The target is a DUF6974 domain-containing protein from an unclassified Rhodobacter.

Target sequence: MAATLINITTQRFASEADMQLRDLRFAKHSDTYLPRLKKAGLIKWTVVRVWNTETKTTYKHIFEYENAESFHNCAPIWKEMSEIVFAGIDVKISADRGIVAEEYIL

Starting antibody Fv, with VH and VL each numbered sequentially: VH: QVQLLESGGGLVQPGGSLRLSCAASGFTFDDYSMSWVRQAPGKGLEWVSGIDYDGYSKYYADSVKGRFTISRDNSKNTLYLQMNSLRAEDTAVYYCARKPEFGPILSGLAYWGQGTLVTVSS VL: QSVLTQPPSASGTPGQRVTISCSGSSSNGVFVFLSWYQQLPGTAPKLLIYKNDKRPSGVPDRFSGSKSGTSASLAISGLQSEDEADYYCSAWDLISGTRVFGGGTKLTVL

Computed backbone of the complex, before any changes:
């Protein structure tokens, strides 16, 4: 079994309005894209609204992929979706990528 | 047709700086992760640095971390490598290279330029 | 510290099948998306195999790749004199977040 890959994406929106528009567009299009992402090997997607920033306009997304191939295969799906969801939205995006080193199930 | 053309190589003294450029044409530049790979005279291939297609992540070999900076200007279809604190060991032909398919930097390197020579010597 | 190890040389005669090995050798390395490159003298490398066993368009099917665990192989069947070149394996190391090349194998066609 290949190692589970985790991508943590940070989205820093310029305004609450930009953030709300992103949320609305994602909700409108999610039924199109979530099944394709699952088939390509996305296991879990957690959206975190970050509370300890000055403007409260930051999401962190935690993406869990079956393996590195799944991460690679999801990329064109993400590109297609993001061109619709983020059109005209002022957001700064960064990402951290790694494999699971340790996991404690309590 | 995919074309990659490196430029900016030359002779530089140790401790000096040089900026390499890679002009890209024949494809949608901002869809592809890109890499720099070098080859010292008579030696094998060494991957130097890469940048993801989405512009969020940059990667460096340990031998160049803190000294080299990769960047891209999608409006000019150009990849850059800023090389600072150059050493004799950095003497090599530097290739720019592009992935075969859309996606993260993980897959191989299908298209290569012809390289630009960097010589670091007193 | 991740290393991909290749034999420094290999040889064969025209028509033979030759294999070139590539093995990972890091206790902390996790190599993915194994690829193979041919480099003729004085030229840039050419991609032969990517994603472990895929051939790009234009690469003859006498070149094949395989990967099992930490070991990978490039096979060249029906060896031809123009196959005389340097061959490199490469992979992405998920631990270091870098691409690694093997040291290269010089193939001589006798």
């Amino acid at each position: 079994m290949a190692a589970t890959l985790i991508n943590i994406t940070t989205q820093r929106f310029a305004s609450e309005a930009d953030m709300q528009l992103r949320d609305l567009r994602f909700a409108k299009h999610s039924d199109t894209y979530l099944p394709r992402l699952k088939k390509a090997g996305l296991i879990k997607w957690t959206v975190v609204r970050v509370w300890n920033t000055e403007t409260k306009t930051t999401y962190k997304h935690i993406f869990e992929y079956e393996n590195a191939e799944s991460f690679h295969n999801c990329a064109p799906i993400w590109k297609e979706m993001s061109e619709i969801v983020f059109a005209g939205i002022d957001v700064k995006i960064s990402a951290d990528r790694g494999i699971v080193a340790e996991e404690y199930i309590l | 047709q995919v074309q990659l053309l490196e430029s900016g190589g030359g002779l530089v003294q140790p401790g000096g700086s040089l900026r390499l450029s890679c002009a890209a044409s024949g494809f949608t530049f901002d869809d592809y992760s890109m890499s720099w790979v070098r080859q010292a005279p008579g030696k094998g291939l060494e991957w130097v640095s890469g940048i993801d297609y989405d512009g969020y992540s940059k990667y460096y070999a340990d031998s160049v971390k803190g000294r080299f900076t990769i960047s891209r200007d999608n409006s000019k279809n150009t990849l850059y490598l800023q090389m600072n604190s150059l050493r004799a060991e950095d003497t090599a032909v530097y290739y720019c290279a592009r992935k075969p398919e859309f996606g993260p930097i993980l897959s191989g390197l299908a298209y290569w330029g012809q390289g630009t020579l960097v010589t670091v010597s007193s | 510290q991740s290393v991909l190890t290749q034999p420094p040389s290999a040889s064969g005669t025209p028509g033979q099948r030759v294999t070139i090995s590539c093995s990972g050798s890091s206790s902390n390395g996790v190599f993915v998306f194994l690829s193979w490159y041919q480099q003729l003298p004085g030229t840039a490398p050419k991609l032969l195999i990517y994603k472990n066993d895929k051939r790009p368009s234009g690469v003859p099917d006498r070149f094949s790749g395989s990967k099992s665990g930490t070991s990978a192989s490039l096979a060249i069947s029906g060896l031809q004199s123009e196959d005389e070149a340097d061959y490199y394996c490469s992979a992405w190391d998920l631990i270091s977040g870098t691409r690694v090349f093997g040291g290269g194998t010089k193939l001589t066609v006798l």

Every structure here is a prediction, and every effect on binding is judged from those computed complexes rather than measured.

In the first round we make two changes, VH G55Y and VH P104H, and predicted affinity increases. The glycine at VH 55, in CDR-H2, has no steady contact with the target. Tyrosine lies against target strand residues I93, S94 and A95, while its neighbor VH Y56 lets go of I93 and S94. In CDR-H3, the proline rests on F71, H72 and A75 of a target helix. Histidine keeps F71, gives up the others and reaches target R97, with which it forms a hydrogen bond. VH E101 also gains a hydrogen bond to target H72.

Better coverage of the strand and the new polar contacts could both contribute, but we cannot divide the credit. We carry both changes forward, and this design becomes the reference, the best so far, on which each new variant is built and against which it is judged.

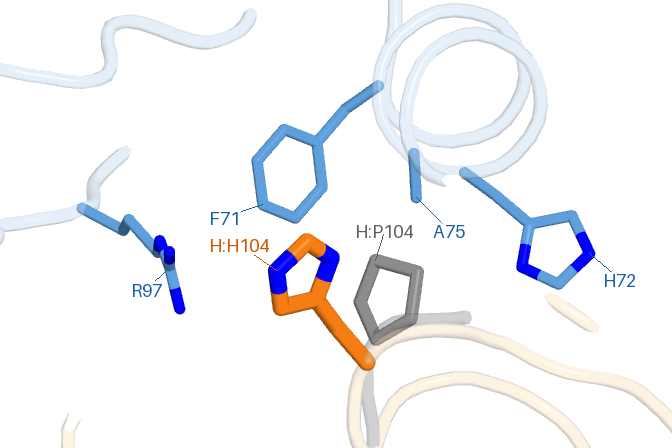
VH P104H beside target F71, H72, A75 and R97, with the old side chain in gray, the new one in orange and the target's residues in blue. Only one of the repeated predictions is pictured each time, with dashes for its possible hydrogen bonds; the text counts only contacts that most of the models share.

Next comes VL K51H, which gives a better predicted binder. The lysine, in CDR-L2, only grazes target H72, whereas histidine settles against it. A compact ring plausibly suits the target's imidazole better than a long, flexible, charged chain does. The gain comes even though VH H104 loses its hydrogen bond to target R97 and VL L94 slips off target A68. We keep the histidine in the reference.

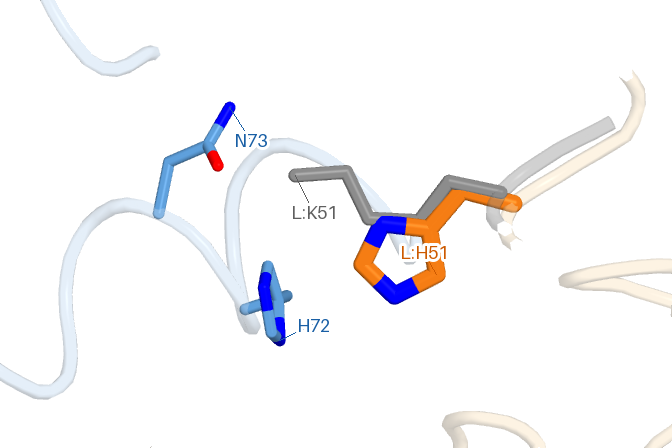
VL K51H with target H72 and N73.

In round three we try VH Y55I, and predicted affinity is essentially unchanged. Isoleucine covers target I93, S94 and A95, as tyrosine does, and also touches R97. This suggests that the strand needs nonpolar bulk against it, with no special demand for a ring or a hydroxyl. The reference keeps its tyrosine.

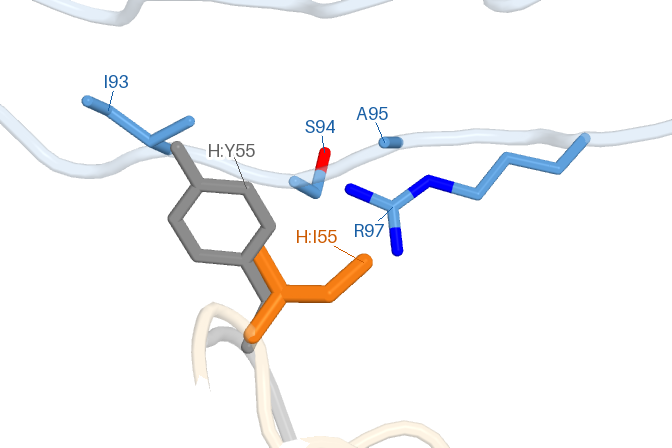
VH Y55I with target I93, S94, A95 and R97.

Round four pairs VH Y53W with VH F102W, and the result is a poorer predicted binder. At VH 53, a faint contact with target A75 gives way to packing against K79. At VH 102, phenylalanine spans target A75, P76 and K79, but tryptophan holds only P76 and K79. VL L94 regains target A68. Two large rings now meet the same lysine, so crowding may be pulling the CDR-H3 side chain off A75. Neither change is kept.

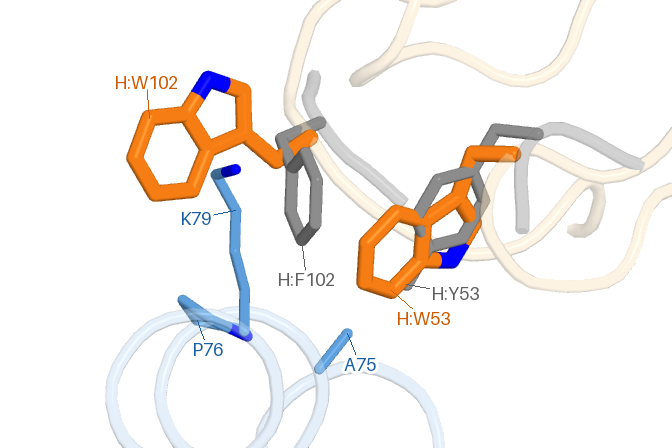
VH F102W and VH Y53W with target A75, P76 and K79.

With VH D52P, VH H104N, VH L106R and VL F33I together, predicted affinity decreases sharply. Proline removes the salt bridge from VH D52 to target R97. VH H104 and L106 both pack against target F71 in the reference, and neither replacement does. VL F33, in CDR-L1, covers target A68, E69 and H72, and isoleucine leaves all of them.

The antibody is in fact modelled in a different pose, with VH R106 forming a salt bridge to target D23 and VL I33 touching target D23 and A27. These contacts apparently do not make up for losing the original site, and we stay with the reference.

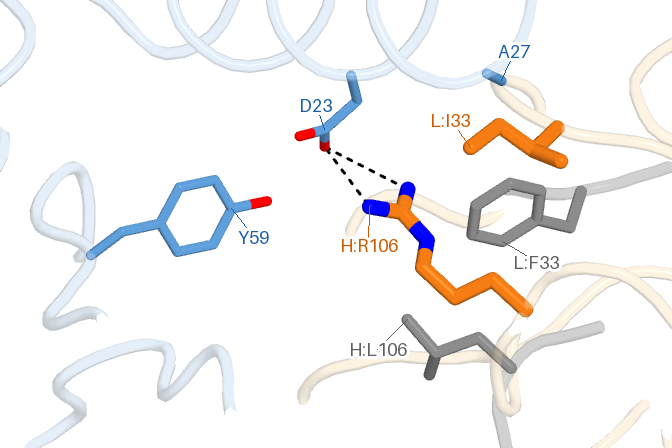
VL F33I and VH L106R with target D23, A27 and Y59, the old binder laid onto the new pose.

Round six combines VH Y53I, VH S57F, VH L106W and VL V32I, and it yields a much poorer predicted binder. In the reference, VH Y53 and S57 just brush target A75 and A95, respectively, while VH L106 sits on target F71 and VL V32 on target A68. The variant cannot be placed on the target with confidence, so we have no new contacts to read. Most of these changes add bulk, and a snug interface may have no room for it. We discard the set.

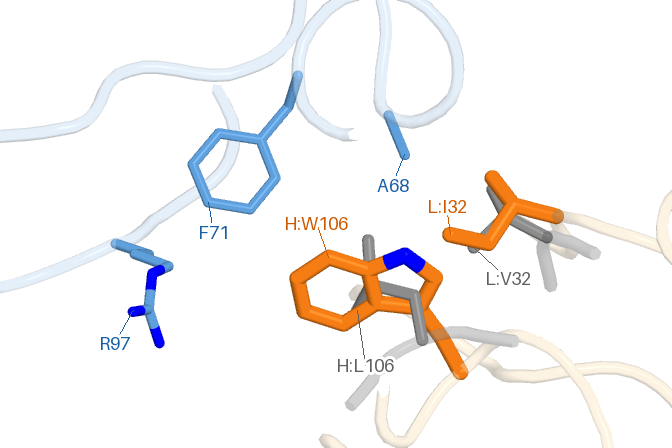
VH L106W and VL V32I with target A68, F71 and R97.

Now a single change, VH E101L, and predicted affinity decreases. The glutamate, in CDR-H3, makes only light contact with target H72 in this reference, though it can hydrogen-bond to it, as we saw in round one. Leucine packs against H72, and VH H104 recovers its hydrogen bond to target R97. So added contacts need not mean a better design. A likely reading is that H72 prefers a polar partner on this side, and the glutamate stays.

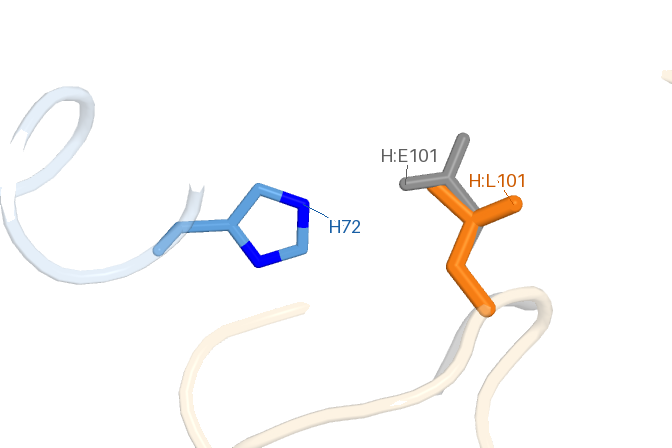
VH E101L with target H72.

In round eight the changes are VH Y55W, VH S57F, VH L106F and VL F33V, and predicted affinity decreases steeply. No reliable pose emerges. Judging from the reference, we have put larger rings beside the target strand at I93 to A95 and beside target F71, while shrinking the side chain that covers target A68, E69 and H72. Crowding, lost packing or both could be responsible, and nothing is carried forward.

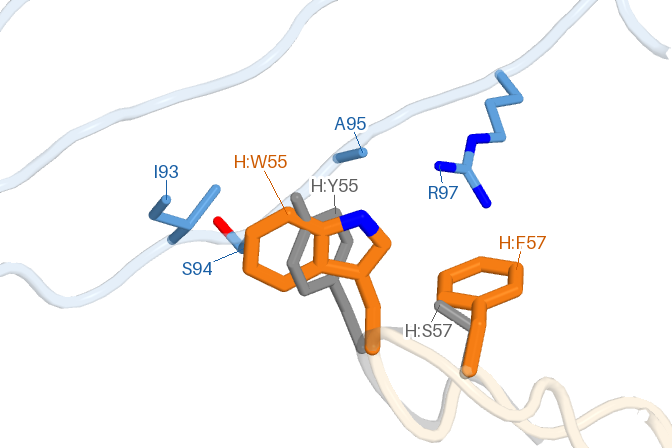
VH Y55W and VH S57F with target I93, S94, A95 and R97, the variant laid onto the earlier design's pose.

Round nine takes VH L106W on its own, and this is a far poorer predicted binder. Leucine touches just target F71, while tryptophan reaches L5, A68 and F71. The contacts alone do not explain the loss. Perhaps the indole is too large to fit without disturbing CDR-H3 or the residues around it. This change could be enough to account for round six, although that does not clear its companions there. We retain the leucine.

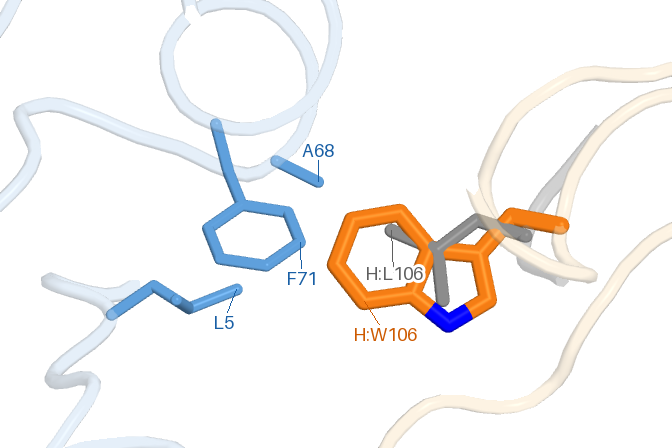
VH L106W with target L5, A68 and F71.

When we combine VH D52R with VL L94G, predicted affinity decreases greatly. The model no longer settles on a trustworthy complex, but the reference shows what is at stake. The aspartate forms a salt bridge with target R97, and arginine would set one positive charge against another. The leucine, in CDR-L3, packs against target I99, and glycine has no side chain to offer. Either change could do the damage, and both are dropped.

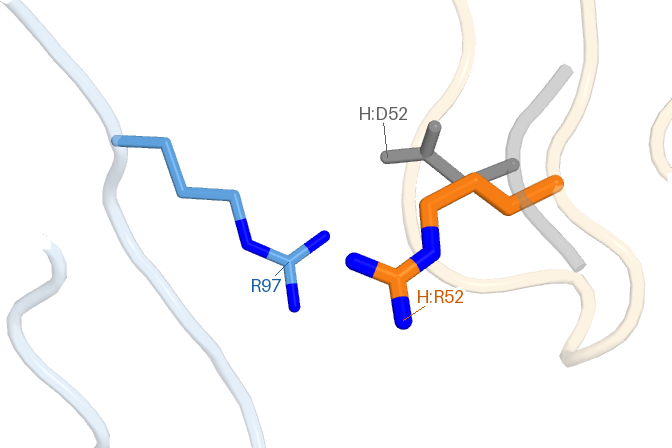
VH D52R with target R97, the variant laid onto the earlier design's pose.

Round eleven brings VH Y55G, VH F102K, VH G108P and VL H51K, and the variant is a much poorer predicted binder. Its placement is uncertain. The changes at VH 55 and VL 51 restore the starting residues, removing side chains that rest on the target strand and on target H72. Lysine at VH 102 would bring a positive charge to target A75, P76 and K79, where a nonpolar ring sits in the reference. VH G108 has no steady target contact, but proline could reshape CDR-H3. We cannot separate these effects, and the reference stands.

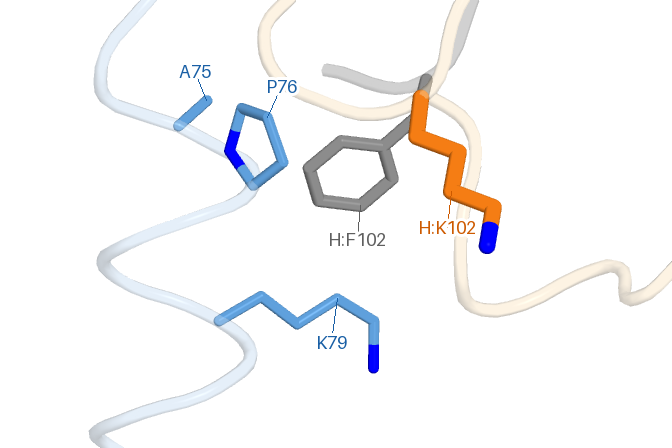
VH F102K with target A75, P76 and K79.

We then try VH Y55R alone, and predicted affinity decreases by a wide margin. Tyrosine's packing on target I93, S94 and A95 gives way to a complex too uncertain to interpret. Recall that isoleucine is tolerated here and reaches target R97. Arginine would lay a charge on a largely nonpolar patch, close to another arginine, which is a plausible cause of the loss. Tyrosine remains.

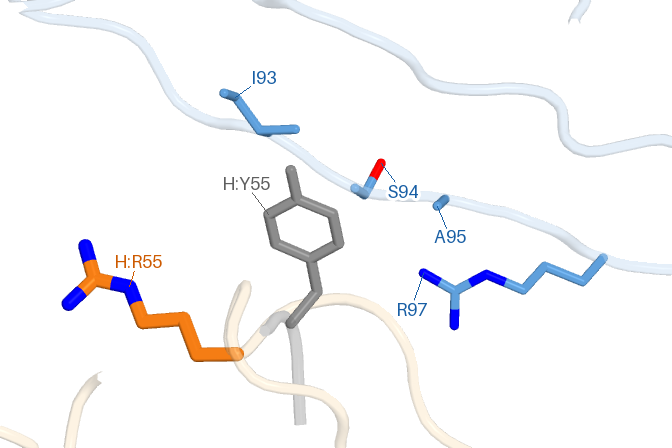
VH Y55R with target I93, S94, A95 and R97.

Round thirteen introduces VH S57N, VH F102M, VL V30N and VL I95W, and we get a better predicted binder. Where serine hardly meets target A95, asparagine forms a hydrogen bond to its backbone. Methionine keeps phenylalanine's contacts with target A75, P76 and K79, and VH D31 now packs against K79 in addition to its salt bridge. VL 30 only skims target I99, before and after. In CDR-L3, tryptophan holds target I99, as isoleucine does, and extends to the loop residue A101.

The backbone hydrogen bond and the wider packing are reasonable explanations, but no single change can claim the gain. All four enter the new reference.

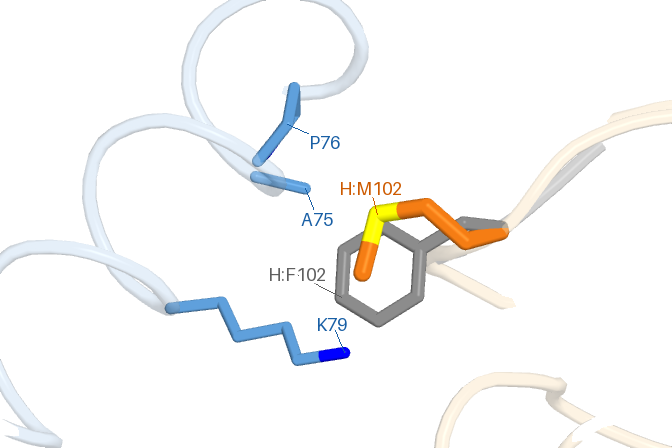
VH F102M with target A75, P76 and K79.

From there we make VH D31Y, VH Y53F, VH L106S and VL V32H, and the design becomes a far poorer predicted binder. Tyrosine at VH 31, in CDR-H1, still packs on target K79, but trades the salt bridge for a hydrogen bond to target E83. VH F53 leans on K79, where the tyrosine had only brushed A75. Serine at VH 106 loses target F71, while VL H32 keeps valine's contact with target A68. Target A75 also passes from VH M102 to VH H104. The lost charge pair and the lost leucine packing are the likeliest causes, and we keep none of these changes.

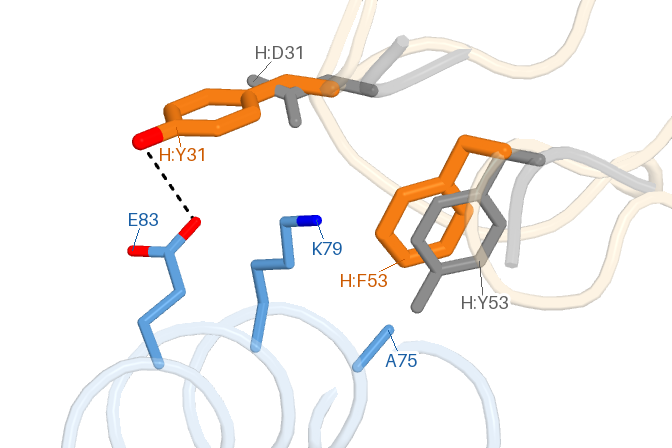
VH D31Y and VH Y53F with target A75, K79 and E83.

Round fifteen is VL W95F, and predicted affinity holds about steady. The smaller ring loses target A101 and is left with only a glancing contact to I99. Tryptophan's extra reach therefore seems to matter little, which makes it a weaker explanation for round thirteen. With no gain from the swap, the reference keeps tryptophan.

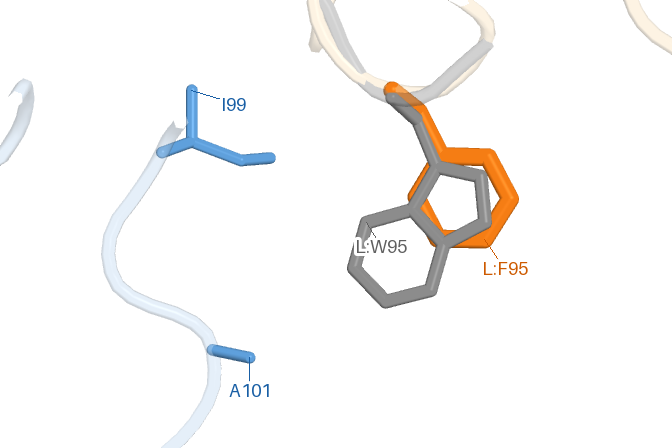
VL W95F with target I99 and A101.

In round sixteen, VH Y53W and VL H51K together give a comparable predicted binder. Tryptophan packs against target A75 and K79, where tyrosine makes little contact, while lysine loosens the packing on target H72. Since histidine was the better residue in round two, a gain at VH 53 may be offsetting a loss at VL 51, though neither is tested alone here. The result also suggests that the tryptophan at VH 102, or the pairing of two tryptophans, was the trouble in round four. The reference is unchanged.

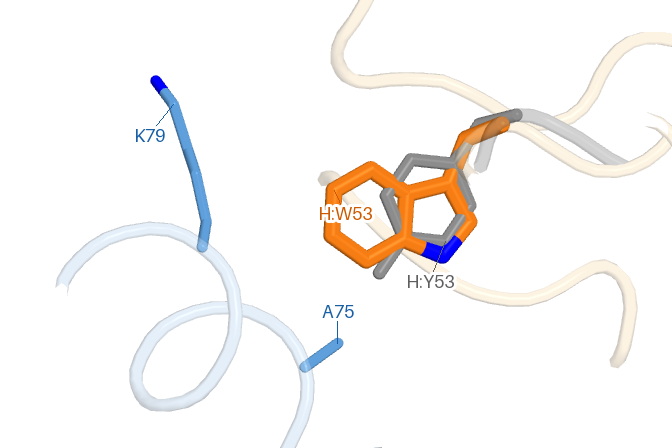
VH Y53W with target A75 and K79.

The best design overall is the one from round thirteen. It carries VH G55Y, S57N, F102M and P104H with VL V30N, K51H and I95W. It is a far better predicted binder than the starting antibody, and its interface is modelled with confidence.

Final sequence: VH: QVQLLESGGGLVQPGGSLRLSCAASGFTFDDYSMSWVRQAPGKGLEWVSGIDYDYYNKYYADSVKGRFTISRDNSKNTLYLQMNSLRAEDTAVYYCARKPEMGHILSGLAYWGQGTLVTVSS VL: QSVLTQPPSASGTPGQRVTISCSGSSSNGNFVFLSWYQQLPGTAPKLLIYHNDKRPSGVPDRFSGSKSGTSASLAISGLQSEDEADYYCSAWDLWSGTRVFGGGTKLTVL

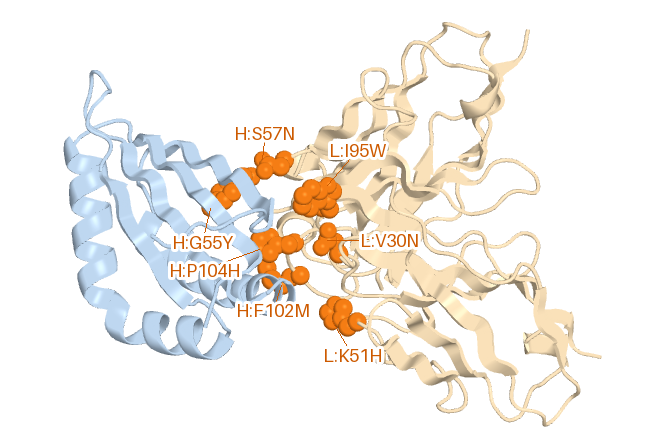
The whole final complex, with the target in pale blue, the binder in pale orange and the side chains that differ from the start as orange spheres.

So what does this target want? The predictions favor a binder that spans the helical face from A68 to K79 and the strand from I93 to I99. They favor acidic partners for the target's basic residues, with VH D52 and D54 at R97 and VH D31 at K79. Along the target strand, they favor an uncharged, bulky side chain at VH 55, either tyrosine or isoleucine. The best design adds asparagine at VH 57 for the backbone of target A95, and nonpolar residues at VL 94 and 95 near target I99, with some freedom at VL 95.

On the helical face, the predictions favor moderate size: leucine at VH 106 beside histidine at VH 104 for target F71, and methionine or phenylalanine at VH 102 for target A75, P76 and K79. VL V32 and F33 cover the end near target A68, and target H72 appears best served by glutamate at VH 101 and histidine at VL 51.

The clearest things to avoid are tryptophan at VH 106, arginine at VH 55 and leucine at VH 101, each of which lowers predicted affinity on its own. Removing the salt bridges, replacing VL F33 or putting phenylalanine at VH 57 also looks unfavorable, though we see those only in combination with other changes. Throughout, the predictions favor matching charge and size to each patch over simply adding contacts.